The target is a PLC-beta PH domain-containing protein from Meloidogyne.

Target sequence: MTLKEKDHWSWRHKIGVPDVLLRGDLFDRYDEESSSIDFGCLLRVDEYGFFLVWEARGKEAGVLDLAQLWEARPTGGNIKDLRIVAELEQRAKLTQNVANLDPLDSRIVWLTYGQDLVIVNNLYFVAATSQIAKTWRESINEFFEDL

Starting minibinder: SMSVEELVEELLEKLSEEYDEEDVEEVREKLEEVVENLDDGPEIARGRLFLAKLYRKVKNPEIKRAINKLKEALASLKPYKEWVEDIRRGRGGR

Structure prediction before any mutation:
Amino acid sequence: MTLKEKDHWSWRHKIGVPDVLLRGDLFDRYDEESSSIDFGCLLRVDEYGFFLVWEARGKEAGVLDLAQLWEARPTGGNIKDLRIVAELEQRAKLTQNVANLDPLDSRIVWLTYGQDLVIVNNLYFVAATSQIAKTWRESINEFFEDL
Amino acid sequence: SMSVEELVEELLEKLSEEYDEEDVEEVREKLEEVVENLDDGPEIARGRLFLAKLYRKVKNPEIKRAINKLKEALASLKPYKEWVEDIRRGRGGR
């Protein structure tokens, strides 16, 4: 029995991508440059662990090459734009039926990336809960350390 | 501009000035695999991730710059660009 050894799909290995990153979750993405929010982005890592991908309705997928990732900041973020904060908090009220919402800052996954430490870029993904955000920060950093 | 192969050798030469031969040969083996598979987007992406890990381990700015040159040269290759675009349009956007 002879198989074609050059089919790289048959040689793929799961390179330790945590299951939570593969399945993905819904985040609201704050775009600092345009001062806008993409609500309900499906955020995930591809099965090979090369790219962080987010899909907002009506837009092409956003893609970050994980070779450019520096870290998921180990704590939450802080969005200074009060209009954006108000929109994100209103979104949470409309989509969640809970007596107490987790604080916005604790629900932010703040990623830094770039070619070198001189130019640092930010991605902000707002989770539904602080536990989701914590799991994502930890999973991304754990995965990157194992590369 | 320098070829991927030339950038690999530049990086290895700079590494050899600070690191033991054994460490440099480990890097050479990984990069030679990348160079032999420059027509395969996933293999290029794997090489770029290895270089990102190496970037964090080294401290010398000249070595860091050589790593980044190579990472960018790999990212400019057509098979890699096509792989990224496939993710944007076919596998990641729907």
């Amino acid at each position: 029995m002879t198989l074609k050894e050059k089919d790289h799909w048959s040689w793929r290995h799961k390179i330790g991508v945590p299951d939570v990153l593969l399945r993905g979750d819904l985040f609201d993405r704050y775009d600092e440059e345009s001062s806008s929010i993409d609500f309900g982005c499906l955020l995930r890592v591809d099965e090979y662990g090369f790219f962080l991908v987010w899909e907002a309705r009506g837009k092409e997928a956003g893609v970050l090459d994980l070779a450019q990732l520096w870290e998921a900041r180990p704590t939450g973020g802080n969005i200074k734009d009060l209009r954006i904060v108000a929109e994100l908090e209103q979104r949470a009220k409309l989509t969640q039926n809970v007596a107490n919402l987790d604080p916005l800052d604790s629900r932010i996954v703040w990623l830094t990336y770039g070619q070198d430490l001189v130019i640092v870029n930010n991605l902000y993904f707002v989770a539904a809960t602080s536990q989701i955000a914590k799991t994502w920060r930890e999973s991304i950093n754990e995965f990157f350390e194992d590369l | 501009s320098m070829s991927v192969e030339e950038l690999v050798e530049e990086l290895l030469e700079k590494l050899s000035e600070e690191y033991d031969e054994e460490d440099v040969e480990e890097v050479r083996e990984k990069l030679e695999e990348v160079v032999e598979n420059l027509d395969d987007g996933p293999e290029i992406a794997r090489g770029r991730l290895f270089l990102a890990k190496l970037y964090r381990k080294v401290k010398n700015p000249e070595i860091k710059r050589a790593i980044n040159k190579l990472k960018e040269a790999l990212a400019s290759l057509k098979p890699y660009k096509e792989w990224v675009e496939d993710i944007r349009r076919g596998r990641g956007g729907r």

All structures and binding outcomes described here come from computation, and none has been measured.

The first candidate carries the binder mutations Y55->R and G93->R. Y55, in helix 3, only grazes target Q115, D116 and L117, while the loop residue G93 makes no lasting contact. Predicted binding is stronger, and this candidate becomes the parent sequence. R55 lies against target W70, and R93 stays free. The binder also repositions, letting its D23 hydrogen-bond to target W9 and W11. These contacts may explain the gain, but neither mutation can be credited alone.

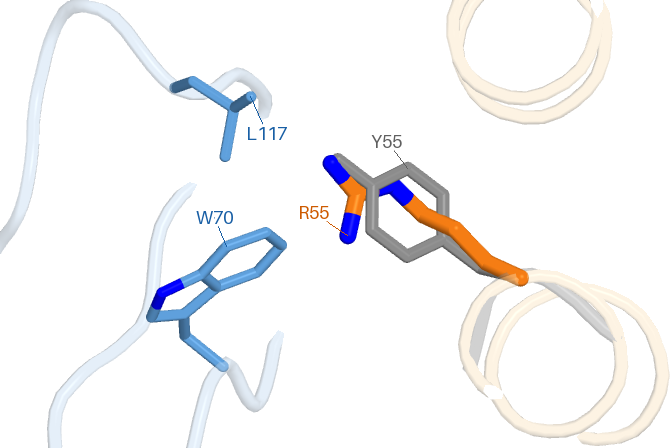
Y55->R near target W70 and L117, with the old binder overlaid on the new pose, the old side chain gray, the new one orange and target residues blue. Throughout, dashed lines are the polar contacts of just the one model drawn; the text goes by what most predictions agree on, which may be fewer bonds.

The next candidate combines V8->A, E72->Q and L77->S. Of the original residues, only E72 in helix 4 engages the target, resting against Q115 and hydrogen-bonding to it. The result is weaker predicted binding. Q72 scarcely reaches target Q115, the other two positions remain uninvolved, and binder D23 loses its hydrogen bonds. The acid may be a better partner for Q115 than the amide, although the accompanying mutations could also matter.

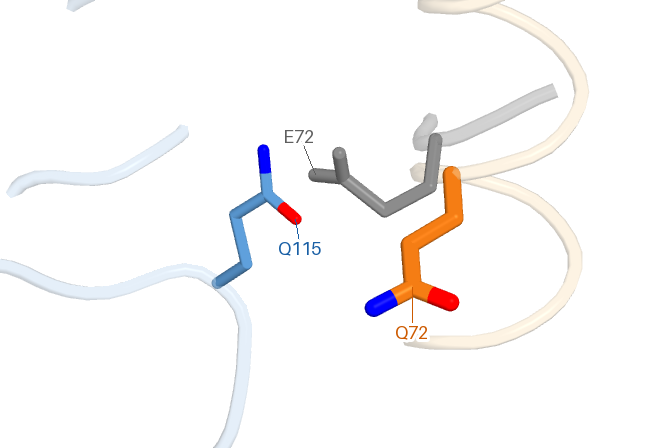
E72->Q beside target Q115.

L49->I alters a helix 3 leucine that nestles among target F50, F143 and F144. Predicted binding weakens. I49 keeps target F50 but trades the other two rings for L66 and A67, and the displaced binder loses contacts with target W9. Since both residues are hydrophobic and equal in size, shape is the likely cause: isoleucine branches nearer the backbone and may fit this aromatic patch less well.

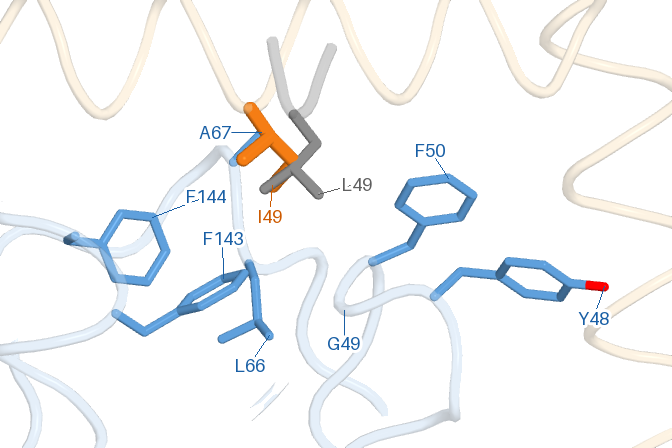
L49->I among target F50, L66, A67, F143 and F144.

E22->R, K57->Y and R88->A are tested together. E22 has no regular partner, K57 in helix 3 touches target W9 and L147 and hydrogen-bonds to the E145 backbone, and R88 in helix 5 leans on target V63. Binding is predicted to be much weaker. R22 remains free, Y57 keeps target E145 and L147 but loses W9, and A88 only brushes target A61 and V63. Losing contact at both sites plausibly adds up to the large decline.

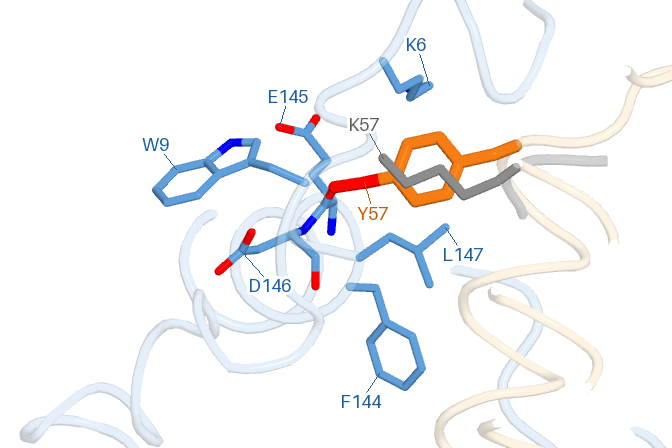
K57->Y near target W9, E145 and L147.

Another candidate brings E26->D, P42->L and K57->L. In the parent sequence, E26 of helix 2 rests on target W11, P42 of helix 3 skims target F50, and K57 bridges target W9, E145 and L147. Predicted binding is weaker. L42 gains contact with target Y48 and F50, but the shorter D26 leaves W11, and L57 touches target L3 and L147 without W9 or the hydrogen bond. Both replacements of K57 thus lose W9, suggesting that a long, flexible chain suits this position, though neither is tested alone.

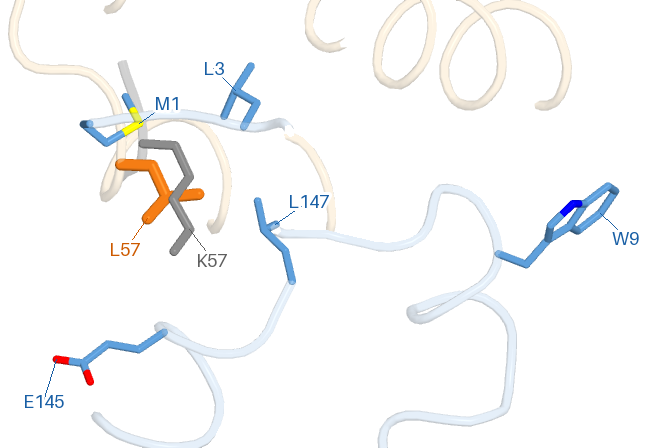
K57->L with target L3, W9, E145 and L147.

D23->M replaces the helix 2 aspartate that sits against target W9 and hydrogen-bonds to its backbone and to W11. The model predicts far weaker binding. M23 hardly meets W9, and binder Y19 and V27 also lose their hold on the two tryptophans. Methionine is a poor hydrogen-bond acceptor, so a short polar anchor probably serves this loop better than added hydrophobic surface.

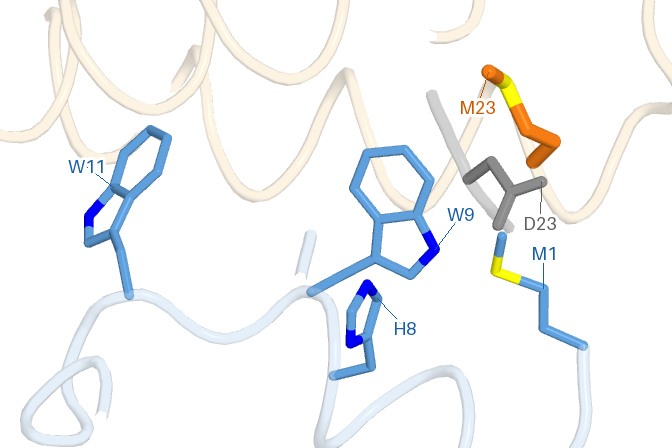
D23->M beside target W9 and W11.

In K71->M, the mutated helix 4 lysine is one that contacts target A67 and donates a hydrogen bond to its backbone. Predicted binding falls. M71 still touches A67, but the hydrogen bond disappears and the binder moves, giving up contacts with target W9. Methionine mimics the hydrocarbon stem of lysine, which points to the amino group as the useful part.

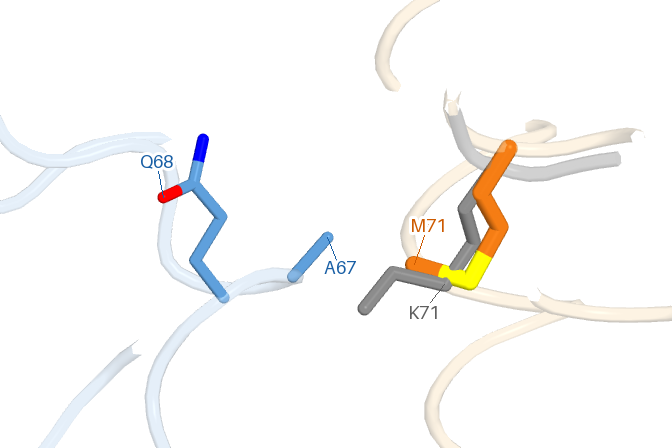
K71->M next to target A67 and Q68.

A45->L, F50->E and K71->E arrive in one candidate. In helix 3, binder A45 sits against target F50, and the binder's own F50 touches target W11 and L147; K71 bonds to the target A67 backbone. Predicted binding is far weaker. No reliable arrangement of the complex emerges, so the new contacts are unknown. Crowding at 45, a charge in a hydrophobic site at 50 and the missing donor at 71 could each contribute.

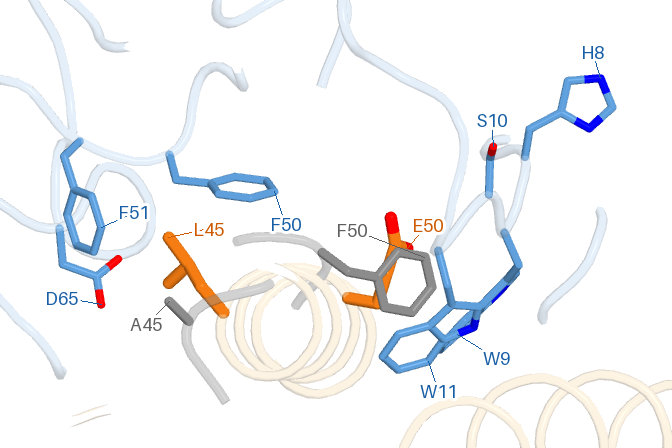
A45->L and binder F50->E, with target W9, W11, F50 and F51.

L54->W enlarges a helix 3 residue that lies against target W9. This gives much weaker predicted binding. W54 leaves target W9 and only grazes L147, while binder Y19 and D23 also lose W9 contacts. The bulky indole probably cannot fit where leucine does and disturbs the surrounding site.

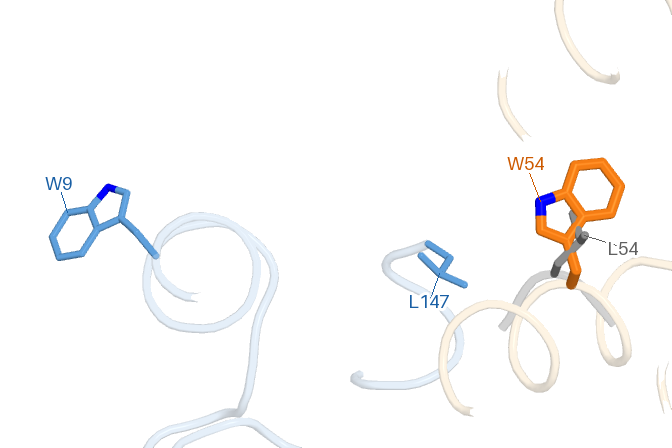
L54->W near target W9 and L147.

The pair L49->D and R55->K changes the leucine among target F50, F143 and F144 and the arginine against target W70. Predicted binding drops sharply, and the model cannot place the binder with confidence. Burying a carboxylate among phenylalanines would be costly, making D49 the likelier cause, although an effect of K55 cannot be excluded.

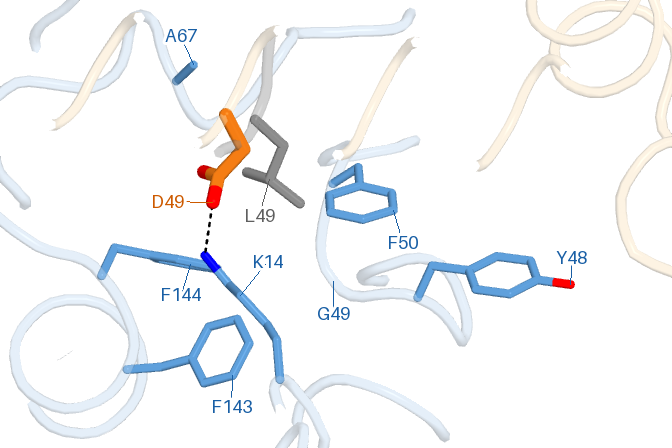
L49->D with target F50, F143 and F144.

A45->V is paired with E72->H, altering the contact with target F50 and the hydrogen bond to target Q115. The candidate shows weaker predicted binding. V45 touches both target F50 and F51, and H72 keeps the hydrogen bond but fits less closely. Elsewhere, binder L49 loses target F143 and D23 loses its hydrogen bonds. The larger valine may nudge helix 3 out of place, but its effect cannot be separated from that of histidine.

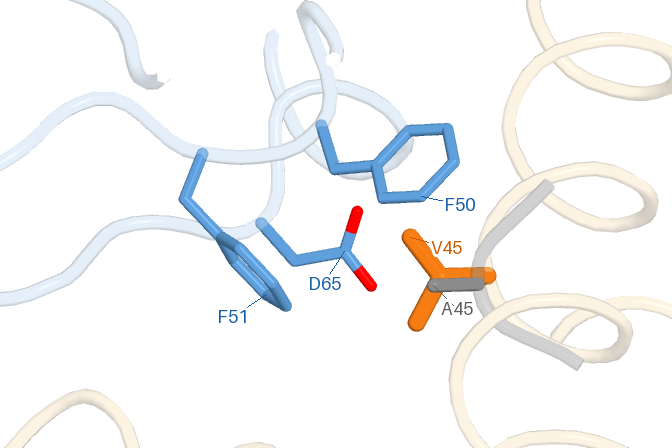
A45->V beside target F50, F51 and D65.

D23->E and R56->K both conserve charge. D23 holds target W9 and W11, while R56 in helix 3 lies along target F144. Predicted binding is far weaker. K56 retains F144 and adds a salt bridge to target E145, but E23 has no lasting partner, and binder L49 and K53 lose target F143. Together with the methionine result, this suggests that position 23 needs the short reach of aspartate as well as its polarity, though K56 may share responsibility.

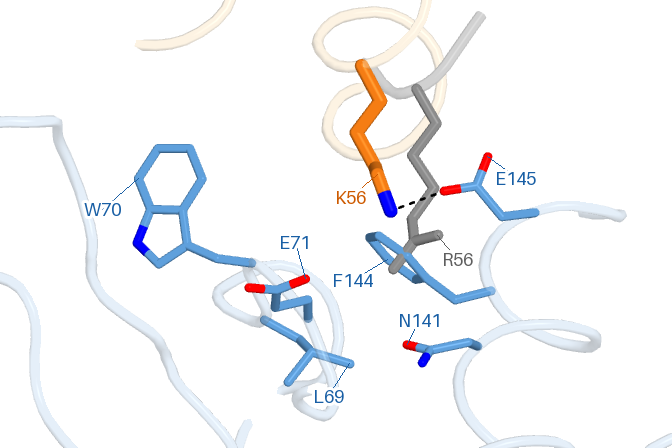
R56->K near target W70, F144 and E145.

D20->E lengthens a loop residue that has only glancing contact with target K6 and H8. Predicted binding is essentially unchanged, and the parent sequence is kept. E20 is similarly loose against target D7 and H8, so this peripheral position seems to have room for either acid.

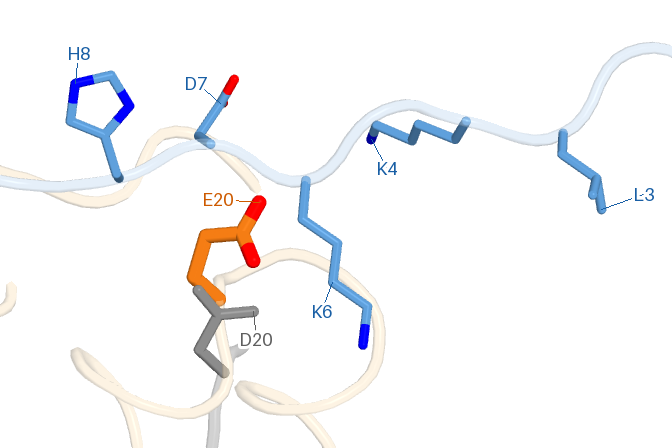
D20->E near target K6, D7 and H8.

R55->E and R56->A remove neighboring arginines that rest on target W70 and F144, respectively. Here predicted binding is weaker. Neither new residue keeps a regular contact, and binder D23 and E26 lose interactions with the target's W9 and W11. Arginine offers aromatic rings a broad surface that alanine lacks, and the new glutamate may be unwelcome near the target's acidic E71 and D116.

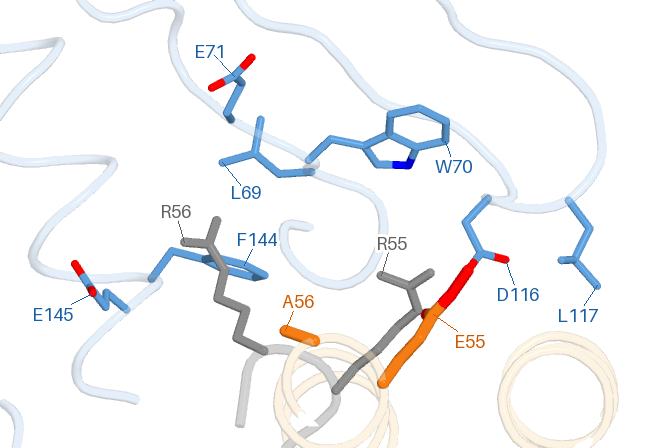
R55->E and R56->A with target W70, E71, D116 and F144.

A45->K changes only the small helix 3 residue facing target F50. Predicted binding becomes much weaker, with no dependable placement of the binder. A long, charged chain probably has no room against this aromatic surface, in keeping with the declines seen in the candidates carrying leucine or valine here.

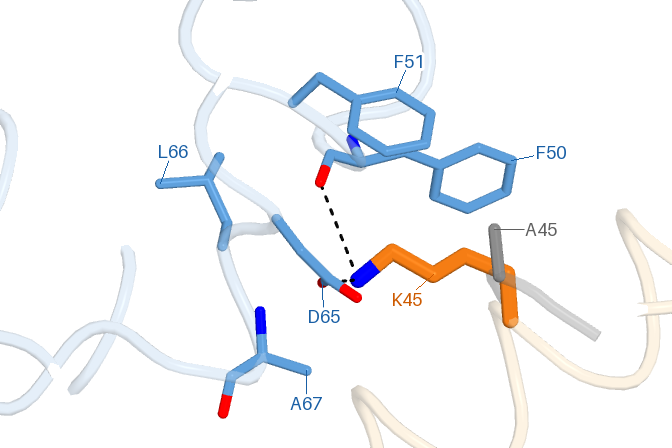
A45->K near target F50, F51 and D65.

V4->I, R55->Y and W83->Y are introduced together. V4 in helix 1 is clear of the target, R55 touches target W70, and W83 in helix 5 lies against target F50 and F51. Predicted binding is much stronger, making this the new parent sequence. I4 stays uninvolved and both tyrosines keep their predecessors' partners. As the binder resettles, its L54 reaches target L147 and its I87 reaches target V63, while D23 gives up its backbone hydrogen bond. The smaller ring at 83 may allow a closer fit, but no mutation is isolated. The return to Y55 does show that arginine is not required there.

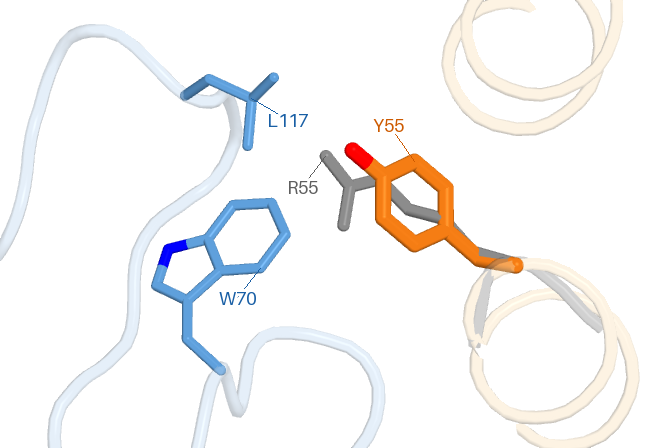
R55->Y beside target W70 and L117.

E26->Q and R48->A modify the glutamate against target W11 and a helix 3 arginine that touches target A67 and forms a salt bridge with target D65. Binding is predicted to be far weaker. The binder adopts a different orientation, with Q26 disengaged and A48 only skimming A67. The lost salt bridge is a plausible cause, although both replacements tried at 26 also coincide with losing W11.

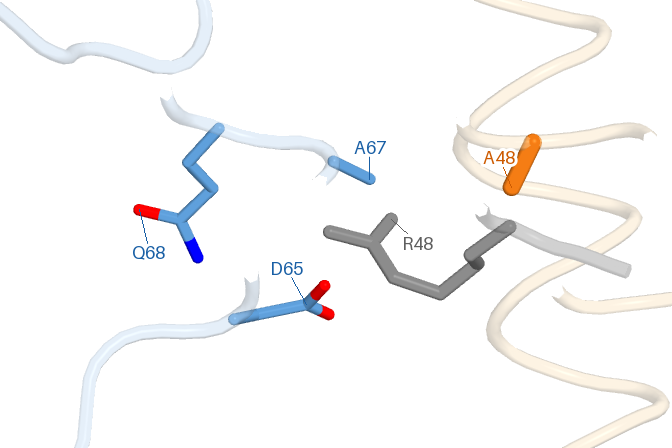
R48->A with target D65, A67 and Q68.

A45->S adds a hydroxyl to the residue facing target F50. Predicted binding is stronger, and the mutation joins the parent sequence. S45 keeps the same partner, while binder R93 now touches target V53 and forms a salt bridge with target E55. Serine is presumably small enough for this tight site, but the local contacts do not explain the distant gain.

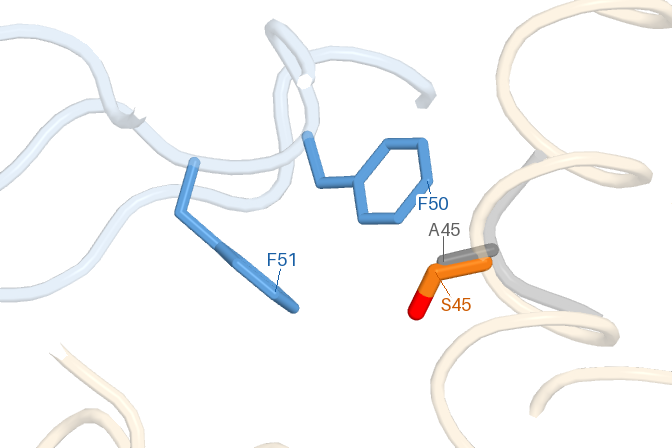
A45->S beside target F50 and F51.

This candidate is the best overall, with a confidently modelled interface and far stronger predicted binding than the starting design. Its net mutations are V4->I, A45->S, W83->Y and G93->R.

Final sequence: SMSIEELVEELLEKLSEEYDEEDVEEVREKLEEVVENLDDGPEISRGRLFLAKLYRKVKNPEIKRAINKLKEALASLKPYKEYVEDIRRGRGRR

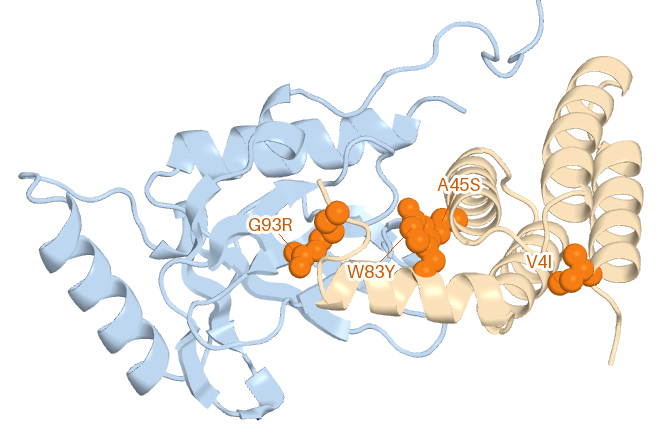
The final complex, with the target pale blue, the binder pale orange and side chains that differ from the start as orange spheres.

The predictions favor a binder whose helix 3 closely fits the target's aromatic surface. That means a small residue, preferably serine, at binder position 45 against target F50, and leucine at 49 among target F50, F143 and F144. Around target W9 and W11, they favor the binder's short, hydrogen-bonding D23 and moderately sized L54, with E26, F50 and K57 supported less directly. Binder K71 supplies a donor to the target A67 backbone. Evidence from combined mutations also supports keeping binder R48 for target D65, E72 for target Q115, broad side chains at 55 and 56 for target W70 and F144, and an aromatic residue at 83 for target F50 and F51. The changes to avoid are bulk at 45 or 54, isoleucine or an acid at 49, a longer side chain at 23, and hydrophobic replacements that sacrifice the hydrogen bonds of D23 or K71.